Scientist: The target is an archaeal transcriptional regulator of the Lrp/AsnC family: MYEAYLQRREAGSTAIGFVLIGTHPTKEKEVYHALLAIKEVVELYPLFGEYDLIAKVEASDYDTIGEIVVSKIRAIEGVRATKTLARMAF

The starting binder is a nanobody: ELQLVESGGGLVQAGGSLTVSCAASGFTDGRIDDGWSRQAPGKERELVAYISSSGEKYYEDTVKGRFTISRDNAKNTLYLQMNSLKPEDTAMYYCARVIQGFPIRIYWGQGTQVTVSG

Folding the sequences together gives this model.
């Protein structure tokens, strides 16, 4: 089936999202340590400004990235806000 | 490329001790922090212990006093000494290497199973 073929090809590619993370001022270290436990978080970028970190998240698909943001990243004590920027694979 | 390989897992009786090791190979440029995380069946992976480039150590509350993280820089090897083991310590143990910089990069090993029977 053509749709099954497309799903297999997409599953063969890693989906990448960049997640902006704002932290409570006294919780930065705790959030950092919690992010290190999330296997799909492969890079962290410290920031200045409205957000404190960008996390590069790699997973099998964008639905999985959404689950990671909602269930793992937002669940961290000290995470104040998140914003997800999806990367389109070329 | 950086590779991390855990070893030393196995079956141990409650109250016993076990050391797991993580051998790192490949090029590393930058300040290095290392850690151990674990994932029990049906649970989220959690950070267990962490050692910074300056040697500062962190332990999760349930293992503090029982587990010791150490690093041998000459052998490029990370260790976790686990004493007074409990059944709830049963998990897959993963080492991680964190290369400080912009960005901060995080590398994982494949894991080693620790099973504590009691």
């Amino acid at each position: 089936m053509y749709e099954a073929y497309l799903q297999r090809r997409e599953a063969g590619s890693t989906a990448i999202g960049f997640v902006l993370i704002g932290t409570h001022p006294t919780k930065e270290k705790e959030v950092y340590h919690a992010l290190l436990a999330i296997k799909e978080v492969v890079e962290l970028y410290p920031l200045f400004g409205e957000y404190d970190l960008i996390a590069k998240v790699e997973a099998s698909d964008y639905d999985t990235i959404g689950e990671i943001v909602v269930s793992k990243i937002r669940a961290i004590e000290g995470v104040r806000a998140t914003k997800t920027l999806a990367r389109m694979a070329f | 490329e950086l590779q991390l390989v855990e070893s030393g897992g196995g079956l141990v009786q409650a109250g016993g001790s076990l050391t797991v090791s993580c051998a790192a190979s490949g090029f590393t440029d930058g300040r290095i922090d290392d850690g151990w995380s674990r994932q029990a069946p049906g649970k989220e992976r959690e950070l267990v212990a962490y050692i910074s480039s300056s040697g500062e150590k962190y332990y999760e509350d349930t293992v503090k006093g029982r587990f010791t993280i150490s690093r041998d820089n000459a052998k490029n090897t990370l260790y976790l000494q686990m004493n007074s083991l409990k059944p709830e310590d049963t998990a897959m143990y993963y080492c991680a290497r964190v290369i400080q910089g912009f960005p901060i990069r995080i590398y994982w090993g494949q894991g080693t199973q620790v099973t504590v029977s009691g």

Where do they meet?

Colleague: The site spans a target helix bearing Lys29, Tyr32, His33 and Leu36, and a strand from Val42 to Pro46, which pairs with the binder's CDR3 loop through backbone hydrogen bonds. Numbering is sequential along each chain, not by an antibody scheme. All structures and binding effects here are computed, not measured.

Scientist: The first round is Tyr58→Asp in the binder's CDR2. What happens?

Colleague: The tyrosine rests against target His33. With aspartate, the design is predicted to bind much more tightly and becomes the baseline. Asp58 keeps that contact and adds a salt bridge to target Lys29, which probably explains the gain.

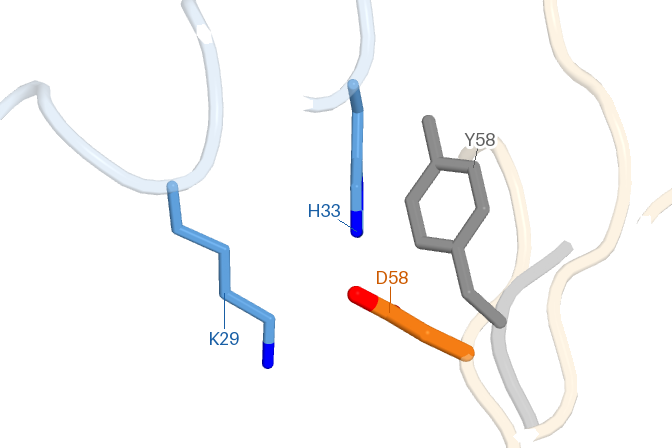
Tyr58→Asp, with the old side chain gray, the new one orange, and target Lys29 and His33 blue. Here and below, any dashes link polar atoms that lie close in one sampled model; the discussion ignores those that don't recur across predictions.

Scientist: What about Tyr50→Ile, also in CDR2?

Colleague: Tyr50 hydrogen-bonds to target Tyr32 and lies against target Leu36. The modelled interaction gets weaker, so the baseline stands. Isoleucine trades both contacts for one with target His33, perhaps because it is shorter and has no hydroxyl.

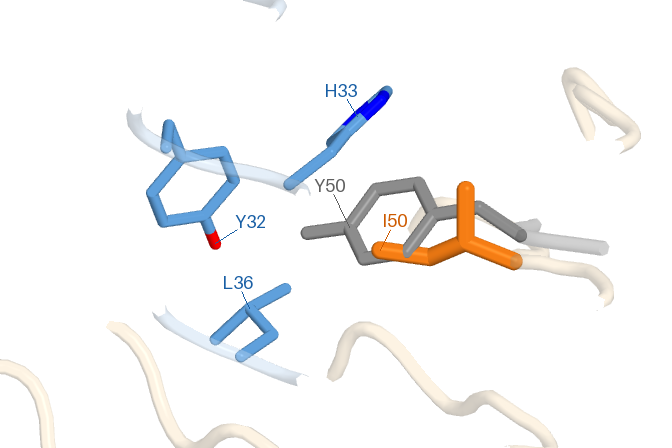
Tyr50→Ile beside target Tyr32, His33 and Leu36.

Scientist: And Ile106→Leu in CDR3?

Colleague: Ile106 nestles among target Leu36, Val42 and Leu44, its backbone bonded to that of Val42. The mutation is predicted to diminish binding sharply and is dropped. Leucine keeps those contacts and also touches target Val41 and Glu43, so the contacts don't explain the loss. Isoleucine's branching near the backbone may better suit a strand.

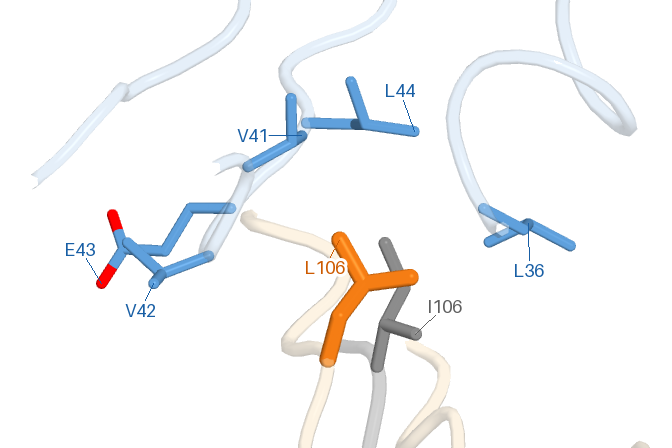
Ile106→Leu with target Leu36 and Val41 through Leu44.

Scientist: Next door, what does Arg105→Tyr do?

Colleague: The arginine forms a salt bridge with target Glu43. This variant is expected to be a weaker binder, so arginine stays. Tyrosine still leans on Glu43, but a neutral ring apparently cannot replace the charge pair.

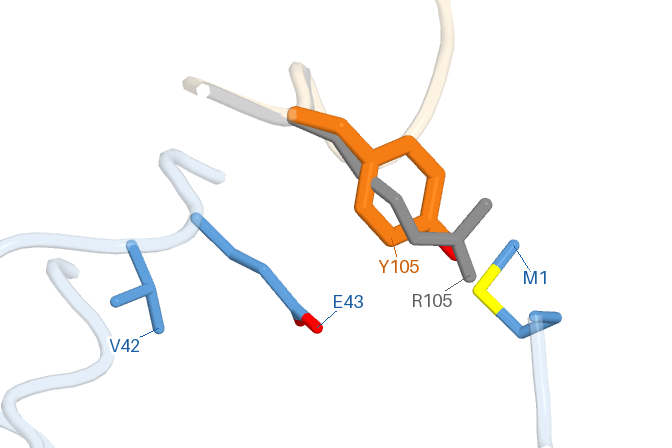
Arg105→Tyr near target Val42 and Glu43, with the old binder laid onto the new pose.

Scientist: How does Val98→Asp fare in CDR3?

Colleague: Val98 touches target Leu36. With aspartate, the design is far less likely to bind, by the model, and is set aside. No reliable bound arrangement emerges, though a charge against a hydrophobic leucine is plausibly costly.

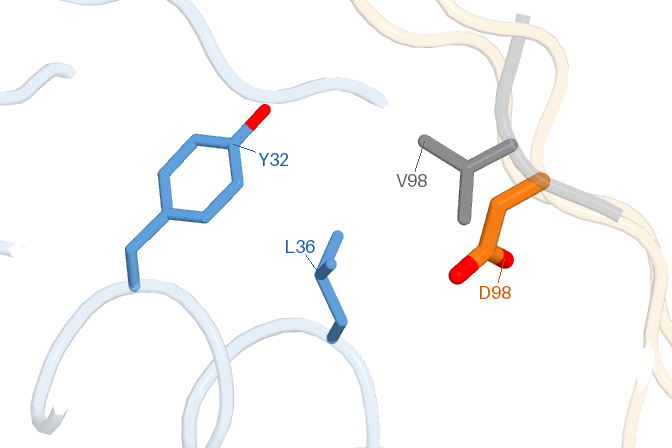
Val98→Asp with target Tyr32 and Leu36.

Scientist: And Gln100→Leu, in the same loop?

Colleague: Gln100 makes a hydrogen bond to target Tyr32. The variant is predicted to bind more weakly and isn't kept. Leucine only grazes Tyr32, and although binder Tyr50 picks up contact with target His33, that seems not to offset the lost polar contact.

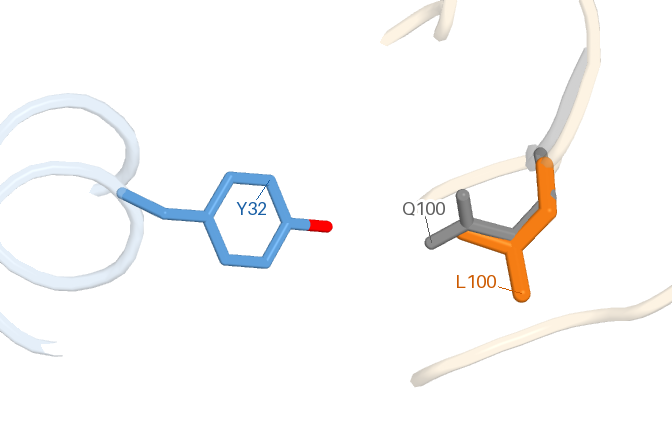
Gln100→Leu next to target Tyr32.

Scientist: Back in CDR2, what comes of Tyr50→Trp?

Colleague: The baseline tyrosine engages target Tyr32 and Leu36. The modelled interaction gets much weaker, so tyrosine remains. Tryptophan holds on to Leu36 but loses the hydrogen bond to Tyr32, and its larger ring may fit poorly.

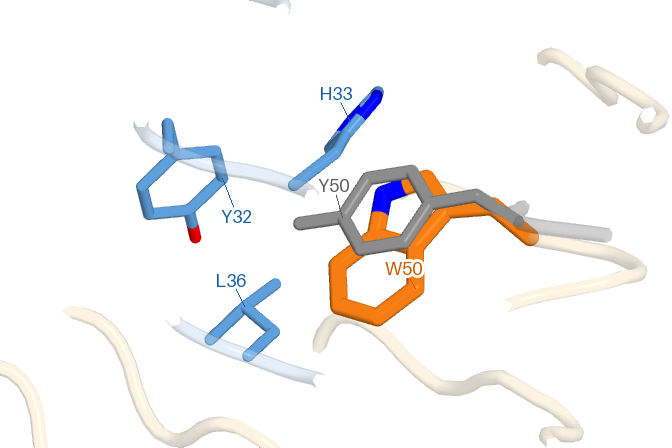
Tyr50→Trp with target Tyr32, His33 and Leu36.

Scientist: What about the binder's Arg105→Asn?

Colleague: This replaces the salt-bridge partner of target Glu43. It is predicted to diminish binding greatly, and the baseline holds. Asparagine merely brushes target Val42 and Glu43. It offers neither arginine's charge nor tyrosine's packing, which may explain the larger penalty.

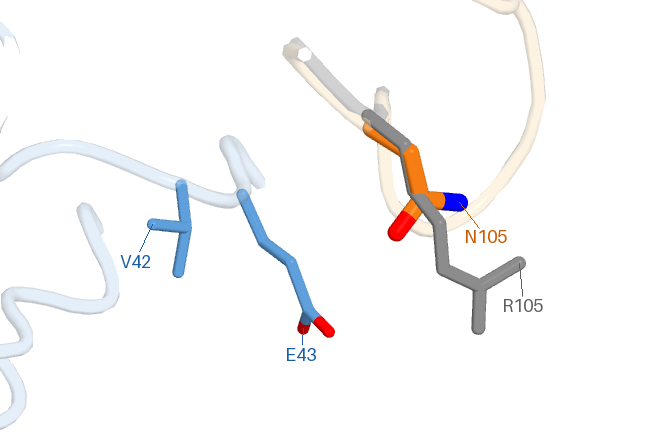
Arg105→Asn beside target Val42 and Glu43.

Scientist: And Tyr50→Met on the binder?

Colleague: Tyrosine again starts out bonded to target Tyr32 and touching Leu36. The methionine version is expected to be a weaker binder and is discarded. Only the Leu36 contact survives. All three replacements lose the hydrogen bond, suggesting that tyrosine's hydroxyl, its shape or both matter here.

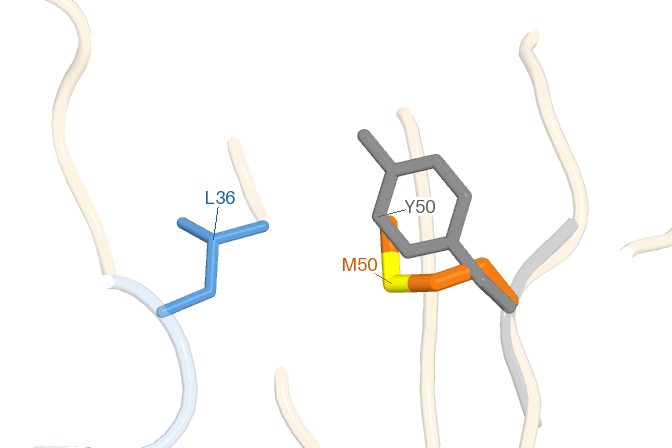
Tyr50→Met near target Leu36, with the old binder laid onto the new pose.

Scientist: What does Gln100→Trp do in CDR3?

Colleague: It removes the amide that bonds to target Tyr32. By the model, this design is much less likely to bind, so glutamine stays. Its placement on the target is too uncertain to read contacts from, but the bulky ring may be hard to accommodate.

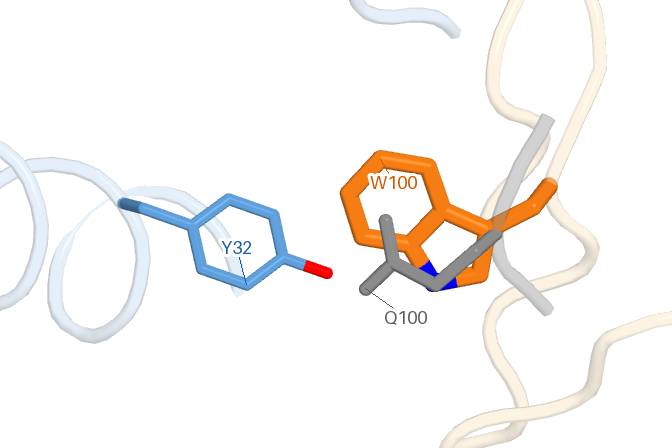
Gln100→Trp beside target Tyr32.

Scientist: Further along that loop, how about Pro103→Tyr?

Colleague: Pro103 sits against target Glu43 and Tyr45. The variant is predicted to bind far more weakly and goes no further. There is no trustworthy pose to explain why. Proline's rigidity might shape the loop for pairing with the target strand.

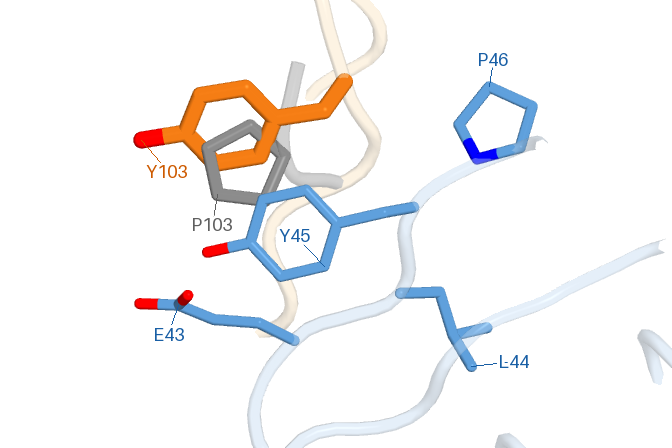
Pro103→Tyr with target Glu43, Leu44, Tyr45 and Pro46.

Scientist: And its neighbour, Phe102→Trp?

Colleague: The phenylalanine lies on target Tyr45 and Pro46. The modelled interaction gets stronger, and Trp102 joins Asp58 in the baseline. Tryptophan preserves both contacts and hydrogen-bonds to the Pro46 backbone, while binder Tyr50 gains contact with target His33. The ring NH, which phenylalanine lacks, is the likely advantage.

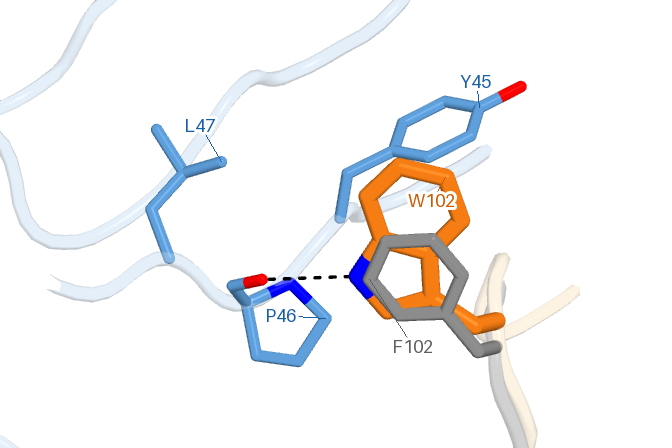
Phe102→Trp with target Tyr45, Pro46 and Leu47.

Scientist: From that baseline, what does Asp58→Gln do?

Colleague: Asp58 pairs with target Lys29 and touches His33. The design is predicted to bind more weakly, so aspartate is retained. Glutamine scarcely meets either residue, and binder Trp102 loses its hydrogen bond. Like the tyrosine comparison, this suggests that negative charge suits position 58.

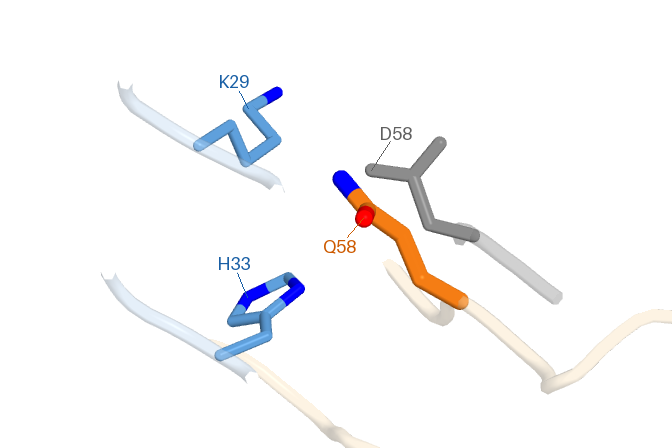
Asp58→Gln beside target Lys29 and His33.

Scientist: What about Val98→Tyr in CDR3?

Colleague: Valine's partner is target Leu36. The mutation is predicted to boost binding and is carried forward. Tyr98 still touches Leu36, while binder Tyr50 and Ile104 now pack against target Tyr32, and framework Glu44 against target Lys72. Meanwhile, binder Tyr50 and Gln100 lose their hydrogen bonds to Tyr32, and framework Trp108 leaves Leu36. The added packing seems to outweigh those losses.

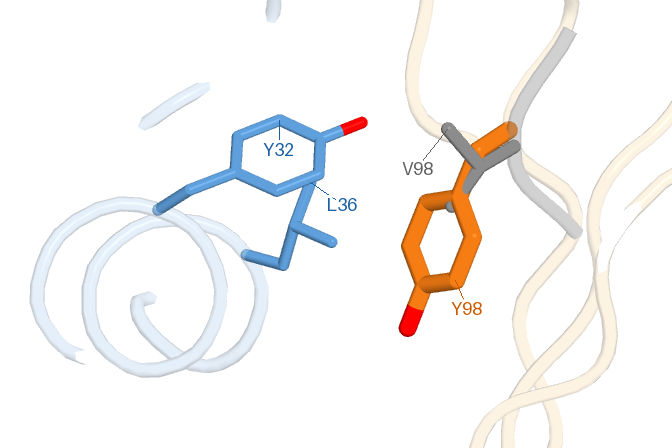
Val98→Tyr with target Tyr32 and Leu36.

Scientist: How does the binder's Ile104→Ser turn out?

Colleague: Ile104 contacts target Tyr32, Leu44 and Pro46, and pairs backbones with Leu44. The serine variant is expected to be a much weaker binder and is rejected. Serine exchanges all of that for packing and a backbone hydrogen bond with target Tyr45. Binder Glu44 and Tyr50 lose their new packing, and Trp102 its hydrogen bond. A small polar residue probably cannot anchor this hydrophobic patch.

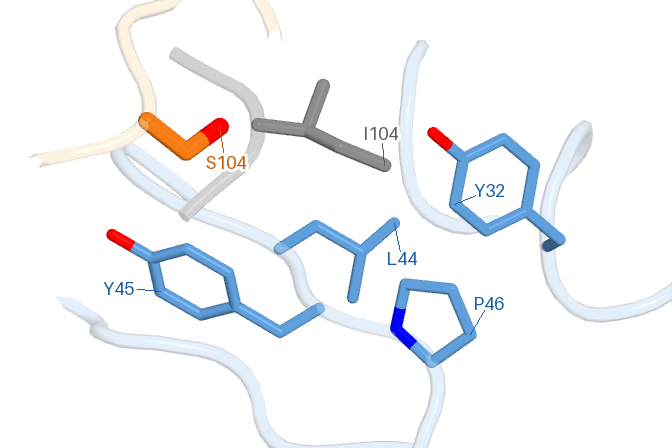
Ile104→Ser among target Tyr32, Leu44, Tyr45 and Pro46.

Scientist: And Ile106→Thr in the same loop?

Colleague: In this baseline, Ile106 touches target Leu36, Val41, Val42 and Leu44. The modelled interaction gets weaker, so isoleucine stays. Threonine keeps the backbone bond to Val42 but loses the packing, and binder Tyr50 slips off target Tyr32. Threonine branches like isoleucine, which may explain a milder penalty than leucine's, though the baselines differ.

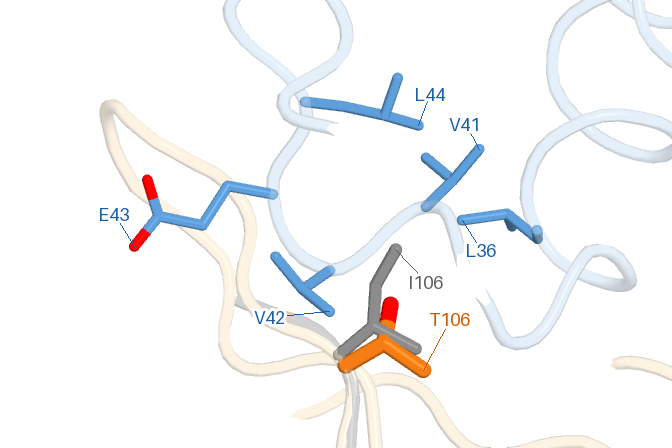
Ile106→Thr with target Leu36 and Val41 through Leu44.

Scientist: Which design ranks highest overall?

Colleague: The one carrying Tyr58→Asp + Val98→Tyr + Phe102→Trp, predicted to bind much more tightly than the start, with a confidently modelled interface: ELQLVESGGGLVQAGGSLTVSCAASGFTDGRIDDGWSRQAPGKERELVAYISSSGEKDYEDTVKGRFTISRDNAKNTLYLQMNSLKPEDTAMYYCARYIQGWPIRIYWGQGTQVTVSG

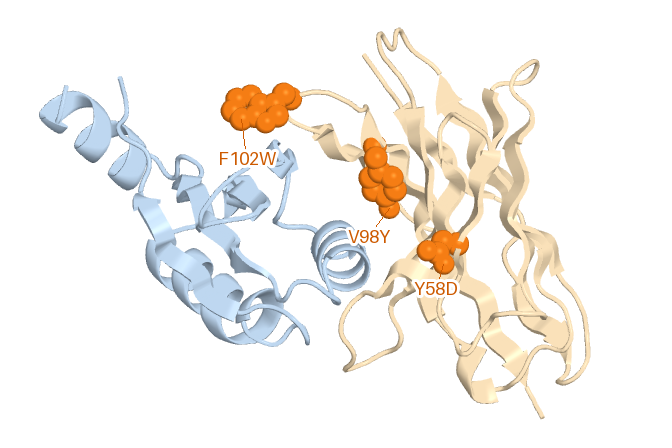
The final complex, with the target pale blue, the binder pale orange and side chains that differ from the start as orange spheres.

Scientist: So what does this target want from a binder?

Colleague: The predictions favor a CDR3 that pairs with the target strand, anchored by hydrophobic Ile104 and Ile106, with Pro103 alongside. They favor complementary charges too: binder Asp58, Arg105 and Glu44 face target Lys29, Glu43 and Lys72, respectively, although Glu44 is never varied. On the binder, tyrosines at 50 and 98 suit the target helix, and tryptophan at 102 combines packing with a hydrogen bond.

They disfavor neutral replacements at binder positions 58 and 105, aspartate at 98, small polar residues at 104 and 106, and giving up Tyr50 or Pro103. Leucine and tryptophan also fare worse than glutamine at 100, at least with valine at 98. Even leucine at 106 is best avoided, since side-chain shape appears to matter there as well as hydrophobicity.